Recognition of a DUF924 protein by a minibinder

The target is a DUF924 domain-containing protein from Pseudomonadota, possibly a single domain of it: MAAYEDARADKMEQWKQQPESALALAILFDQFPRNMFRGSPRSFESDGLARDVAAQALDHDFDRQLSPEQRQFFYLPFMHSENLNDQKRCVDLYEKLGDEFASDFARQHHDIIERFGRFPHRNQVLGRDTTLEEAEFLKDHAGF

The starting design is a 94-residue minibinder: MSSSSSFFGFGLEGLTAEELRKILDLFYEVREVLTRVLRSDSPEVREMAREYRRLRERLENAGEEELEEIAEDIEEWIDFVLSYFGKVLMKELQ

A model of the two together, with the target as the first chain:
């Protein structure tokens, strides 16, 4: 078990060193659990890892080596964060990209975190008590 | 209750044909990137490309009344892409 865990960690570290493989890790950590574990807190369990990969990649300008479509998947981990500074970073990244559709979603996510400090849509799955304001918001934003 | 798209964390209900096409194209890019990084070549990877072309054509020809069904098929296609590559990654990391 220790040797298996070490081998897996070594492969992931190698993948972080190149733009496309780092992008693949960000996609897998951000998108895969949401696909596999719908309706469970496990949907979000790798979000921190996705952000760490994305932040490291941005520190090395890996996104500039990728197409505009590919860059969006480096920025998504920040859009899914319940941290307001991550949300501000996300809006800046998508606006510089110039895709108004994606930028609009980034601003919507930012506005939710600015207002509530968290995504109310996750409260039930995460076992968090929903406030009255959040409950009212959810009536008008069921698909959000 | 409704499942949300993994990409934005939202469902695809109520999106326009143009918005659905953007989502479809972005996940085709997922297929492209993961195929290269994982060195995958399989009937499933080729089927992803065929289904993408069919879905894209349906969107170009869709009336408003057809969009809800197409959106559901796009979600199923995205699930196919992510589920397949999740399995391939498990193999690579073991």
């Amino acid at each position: 078990m220790a040797a298996y865990e070490d081998a897996r960690a070594d492969k992931m570290e190698q993948w972080k060193q190149q733009p496309e493989s780092a992008l693949a890790l960000a996609i897998l950590f951000d998108q895969f659990p949401r696909n596999m574990f719908r309706g469970s807190p496990r949907s979000f369990e790798s979000d921190g890892l996705a952000r760490d990969v994305a932040a490291q990649a941005l520190d090395h300008d890996f996104d500039r080596q990728l197409s505009p479509e590919q860059r969006q998947f480096f920025y998504l981990p920040f859009m899914h964060s319940e941290n307001l500074n991550d949300q501000k970073r996300c809006v800046d990244l998508y606006e510089k990209l110039g895709d108004e559709f994606a930028s609009d979603f980034a601003r919507q996510h930012h506005d939710i975190i600015e207002r509530f400090g968290r995504f109310p849509h996750r409260n039930q799955v995460l076992g968090r008590d929903t406030t009255l304001e959040e409950a009212e918001f959810l009536k008008d934003h069921a698909g959000f | 209750m409704s499942s949300s798209s993994s990409f934005f964390g939202f469902g695809l209900e109520g999106l326009t044909a143009e918005e659905l096409r953007k989502i479809l194209d972005l996940f085709y890019e997922v297929r492209e990137v993961l195929t290269r990084v994982l060195r995958s070549d399989s009937p499933e990877v080729r089927e992803m490309a065929r289904e993408y072309r069919r879905l894209r054509e349906r969107l170009e020809n869709a009336g408003e009344e057809e969009l809800e069904e197409i959106a559901e098929d796009i979600e199923e296609w995205i699930d196919f892409v992510l589920s397949y590559f999740g399995k391939v990654l498990m193999k690579e990391l073991q």

The binder's opening loop lays Phe7, Phe8 and Phe10 on a largely nonpolar target surface that includes Leu76, Met79 and Phe105. Its first helix runs from target Phe101 past Phe73 to Trp15, with salt bridges to target Asp99 and Glu20. Its third helix reaches from target Asn35 to Lys11. All structures and outcomes here are computed, not measured. Replacements always refer to the binder.

1. Arg36Lys + Leu38Trp + Asp79Ser + Glu92Phe. The original residues meet, respectively, target Glu20, Trp15, Asn35 with Arg38, and Lys11. These replacements may render the binder far less potent than the starting design. No reliable binding mode emerges. Serine cannot keep the salt bridge to target Arg38, one possible cause among several.

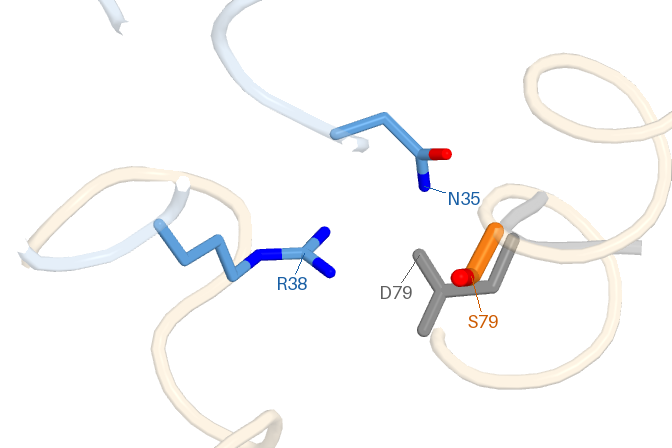
Asp79Ser, laid onto the earlier pose, beside target Asn35 and Arg38, with the old side chain gray, the new orange and target residues blue. Dashes in these pictures mark polar contacts in a single prediction; only those that persist from model to model count as bonds in the text.

2. Phe8Leu + Leu15Met + Leu38Phe. Binder Phe8 lies among target Met79, Phe101, Ala102 and Phe105; Leu15 has no regular partner, and Leu38 touches target Trp15. The prediction flags a large affinity loss. Binder Phe38 adds target Leu28, but Leu8 retains only target Phe105, suggesting that leucine underfills the ring's site.

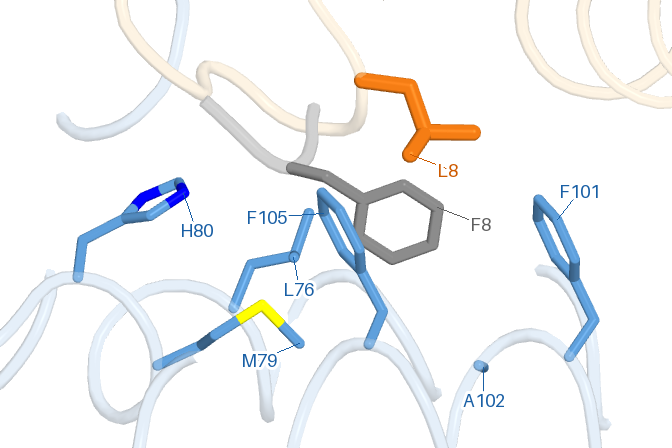
Phe8Leu among target Leu76, Met79, Phe101 and Phe105.

3. Arg36Phe + Asp79Glu + Gly86Ala. The two charged residues pair with target Glu20 and Arg38, and the glycine grazes target Phe32. Modeling suggests that the binder loses much of its affinity. Its placement becomes uncertain, so the loss of charge opposite target Glu20 is only a suspect.

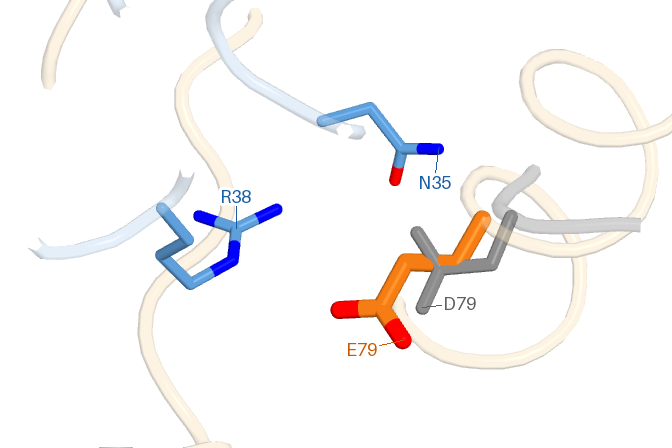
Asp79Glu beside target Asn35 and Arg38.

4. Phe8His + Gly9Ala + Phe10Lys + Glu29Asp. Both rings rest on target Phe105, the glycine skims target His80 and Phe144, and the glutamate hydrogen-bonds to target Gln70. With these replacements, binding is expected to weaken greatly. The binder shifts, and all four positions keep faint contact at most. Polar side chains probably suit the aromatic patch poorly.

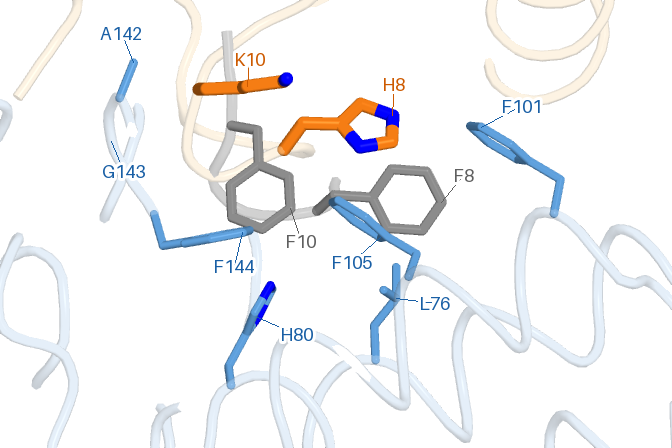
Phe8His + Phe10Lys near target His80, Phe101, Phe105 and Phe144.

5. Glu19Trp + Phe27Trp + Leu89Asn. The outgoing residues touch target Phe101, Gln31, and Trp15 with Leu28, respectively. This candidate is predicted to bind far less potently than the working design. It has no dependable pose to inspect; crowding by tryptophan and the loss of a nonpolar leucine are both plausible causes.

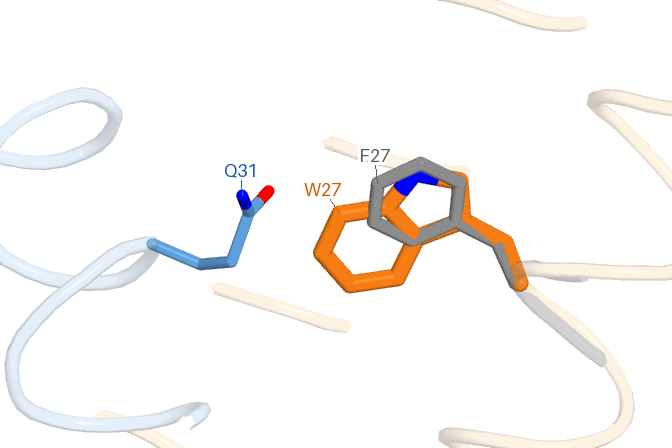
Phe27Trp, laid onto the earlier pose, beside target Gln31.

6. Ser6Asp + Phe7Thr + Val37Asn. Both loop residues bond through their backbones to target Gln31, the ring covers target Phe73 and Leu76, and the valine nestles by target Trp15 and Ser21. A large affinity loss is flagged in the model. The binder sits differently, with none of the new residues steadily engaged, perhaps because two hydrophobic anchors turn polar together.

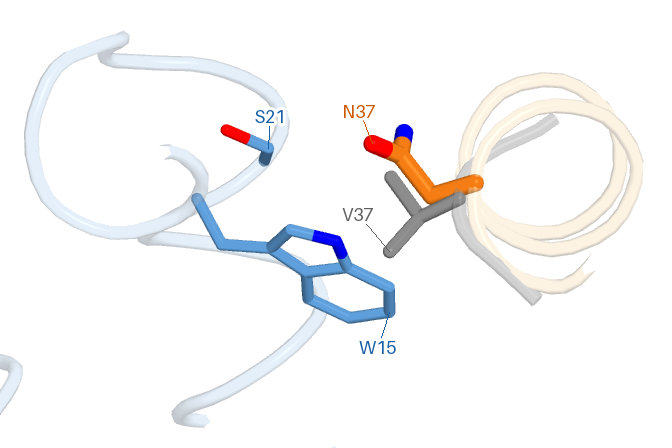
Val37Asn near target Trp15 and Ser21, with the old binder laid onto the candidate's pose.

7. Phe7Pro + Val30Ala. Both side chains meet target Phe73, the ring also touching target Leu76 and the valine target Ile27. Modeling suggests a gain in affinity, and this becomes the working design. Binder Pro7 keeps target Leu76 and a backbone bond to target His80, while Ala30 keeps target Phe73. The reduced contacts do not explain the gain, though proline may steady the loop.

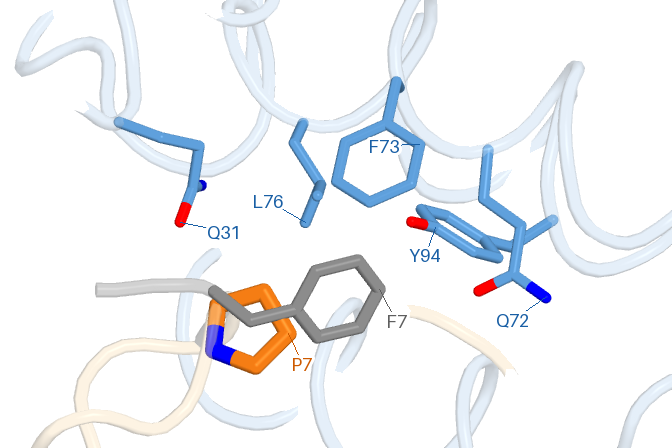
Phe7Pro near target Gln31, Phe73 and Leu76.

8. Ser4Tyr + Phe8Gln. The serine brushes target Arg38, and the ring lies against target Leu76, Met79, Ala102 and Phe105. Binding is expected to weaken. Binder Tyr4 finds no lasting partner, and Gln8 keeps only the backbone bond to target His109, so lost ring packing is the likely cost.

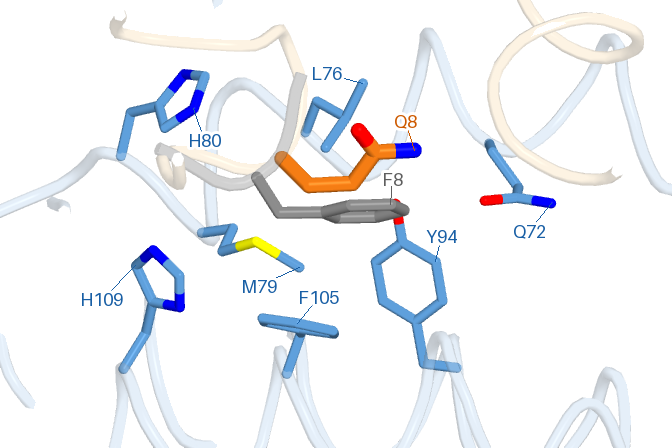
Phe8Gln among target Leu76, Met79, Phe105 and His109.

9. Leu34Phe + Gly86Ala + Glu92Lys. The leucine touches target Ala24, the glycine skims target Leu28 and Phe32, and the glutamate meets target Lys11 and Trp15. Predicted potency stays about equal, and the working design stands. Binder Phe34 adds target Ile27, and Ala86 settles on target Phe32. Binder Lys92 keeps a backbone bond to target Lys11 but leaves target Trp15, so small effects may cancel.

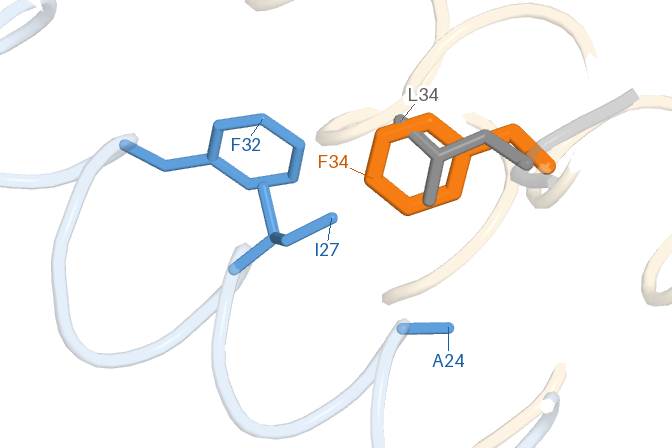
Leu34Phe beside target Ala24, Ile27 and Phe32.

10. Phe8Tyr + Glu29Ser + Glu75Asp + Gly86Ala. The ring occupies its site by target Met79, binder Glu29 meets target Glu69 and Gln70, binder Glu75 has no steady partner, and the glycine borders target Phe32. The prediction flags an affinity gain, and all four are carried forward. Binder Tyr8 keeps the ring packing, touches target Phe101 and hydrogen-bonds to target Gln72; Ser29 holds target Gln70 through its backbone. Binder Ala86, Leu82 and Leu89 now gather on target Phe32. The added ring hydroxyl and closer helix packing may both contribute.

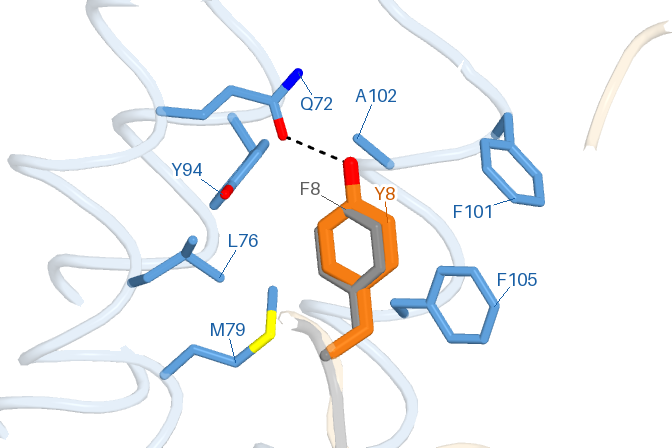
Phe8Tyr among target Gln72, Leu76, Met79, Phe101 and Phe105.

11. Pro7Gly + Phe27Asn. The proline rests on target Leu76, and the phenylalanine on target Phe73. Modeling suggests that affinity is roughly retained, and neither replacement is kept. Both packing contacts vanish, but the backbone of binder Gly7 bonds to target Gln31 as well as His80, which may compensate.

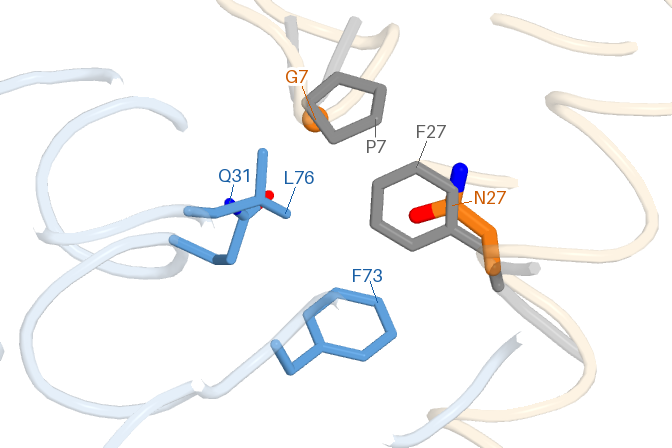
Pro7Gly + Phe27Asn near target Gln31, Phe73 and Leu76.

12. Tyr8Phe + Arg36Tyr + Leu93Glu. The tyrosine bonds to target Gln72, the arginine pairs with target Glu20, and the leucine lies on target Lys11, Met12 and Trp15. Binding is expected to weaken sharply. The pose moves, the hydrogen bond and salt bridge disappear, and binder Glu93 disengages. Since binder Phe8 still packs as it does in earlier designs, the other two replacements probably bear much of the cost.

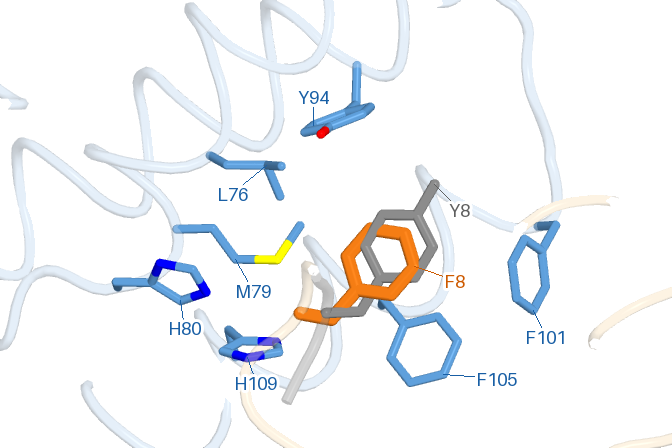
Tyr8Phe among target Leu76, Met79, Phe101 and Phe105.

13. Phe10Ala + Leu15Met + Val33Leu. The ring touches target Phe105, Gln108 and Phe144, the leucine just reaches target Phe101, and the valine meets target Glu20, Leu23 and Gln70. These replacements are predicted to make the binder more potent, and all enter the working design. Binder Ala10 retains target Phe105, Met15 settles on target Phe101, and Leu33 adds target Ala24. The longer reach of two side chains may outweigh the missing ring.

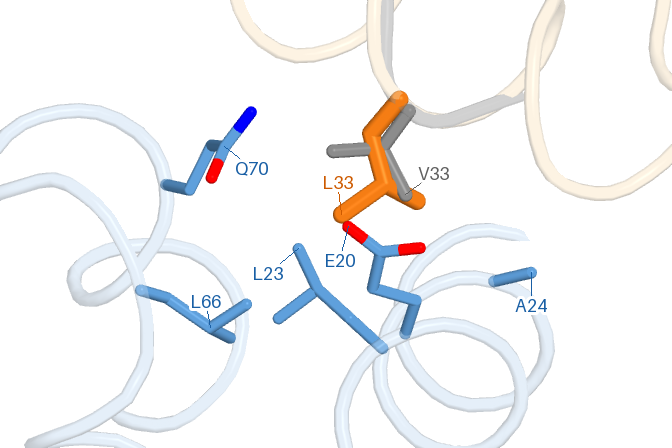
Val33Leu among target Glu20, Leu23, Ala24 and Gln70.

14. Leu26Phe + Phe27Tyr + Leu33Thr. The first two residues share target Phe73, and the third spans target Glu20, Leu23, Ala24 and Gln70. The prediction flags little change in affinity, so the working design stays. Binder Phe26 trades target Glu69 for Leu76, Tyr27 bonds to target Gln31, and Thr33 leaves target Ala24 but bonds to target Gln70. New hydrogen bonds seem to balance lost packing.

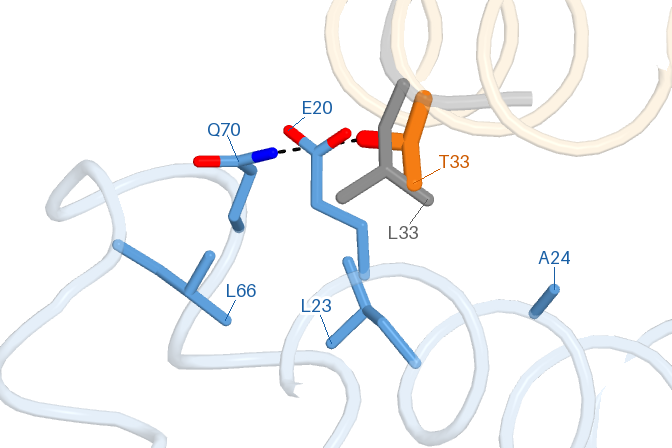
Leu33Thr among target Glu20, Leu23, Ala24 and Gln70.

15. Tyr8Asn + Gln94Tyr. The tyrosine fills the site between target Gln72 and Phe105, while the glutamine grazes target Tyr4. Modeling suggests a large loss of affinity. Binder Asn8 bonds to target His80 and His109 but packs against target Phe105 alone, and Tyr94 meets target Arg8. Polar bonds apparently cannot stand in for the ring here.

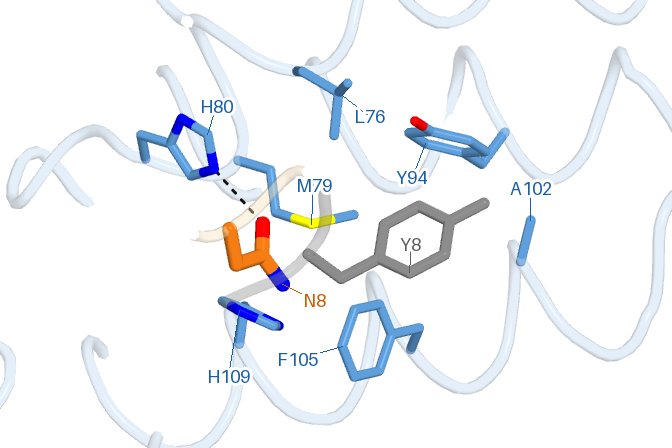
Tyr8Asn among target Met79, His80, Phe105 and His109.

16. Tyr8Arg + Leu26Tyr + Leu89Lys. The first two residues share target Gln72 alongside their nonpolar contacts, and the third covers target Trp15, Ala24, Leu28 and Phe32. Binding is expected to weaken greatly. The model cannot place this candidate reliably; burying positive charges in two nonpolar sites is a likely obstacle.

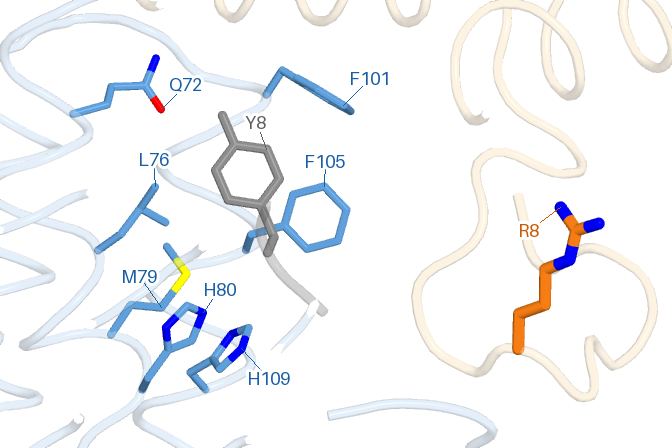
Tyr8Arg, laid onto the earlier pose, among target Gln72, Leu76, Met79 and Phe105.

17. Ser3Thr + Ser5Asp + Glu92Pro + Gln94Tyr. Both serines hydrogen-bond to target Arg38, the glutamate meets target Lys11 and Trp15, and the glutamine skims target Tyr4. The candidate is predicted to be far less potent. Binder Thr3 only brushes target Arg38, and the other three make no stable contact. Proline may distort the end of the third helix, compounding the lost loop bonds.

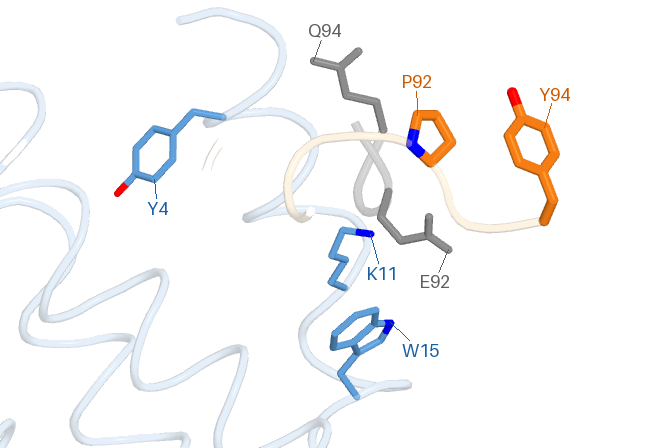
Glu92Pro + Gln94Tyr near target Tyr4, Lys11 and Trp15.

The best design is candidate 13, which also carries the replacements of candidates 7 and 10. It is predicted to bind far better than the start, with a confidently modeled interface.

Its sequence is: MSSSSSPYGAGLEGMTAEELRKILDLFYSARELLTRVLRSDSPEVREMAREYRRLRERLENAGEEELEEIAEDIDEWIDFVLSYFAKVLMKELQ

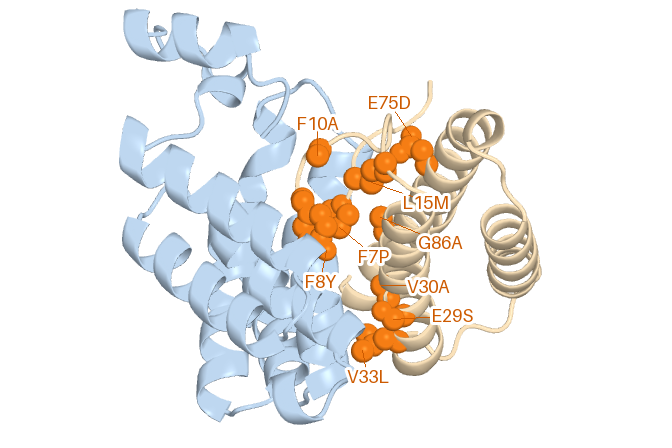
The whole final complex, with the target pale blue, the binder pale orange and side chains that differ from the start as orange spheres.

The predictions favor an aromatic ring at binder position 8, preferably tyrosine, which covers target Leu76, Met79, Phe101 and Phe105 while bonding to target Gln72. Around it they favor nonpolar packing: binder Met15 on target Phe101, Leu33 on target Leu23 and Ala24, Ala86 on target Phe32, and Val37, Leu89 and Leu93 around target Trp15. The favored polar contacts join binder Arg36 to target Glu20, Asp79 to target Asn35, and Ser3 and Ser5 to target Arg38. Binder positions 7, 10, 27 and 30 can accept smaller side chains.

The predictions disfavor aliphatic, strongly polar or charged residues at binder position 8, polar residues at 37, 89 and 93, replacement of Arg36, and proline at 92. Because every candidate combines replacements, each preference remains an inference, best supported at position 8.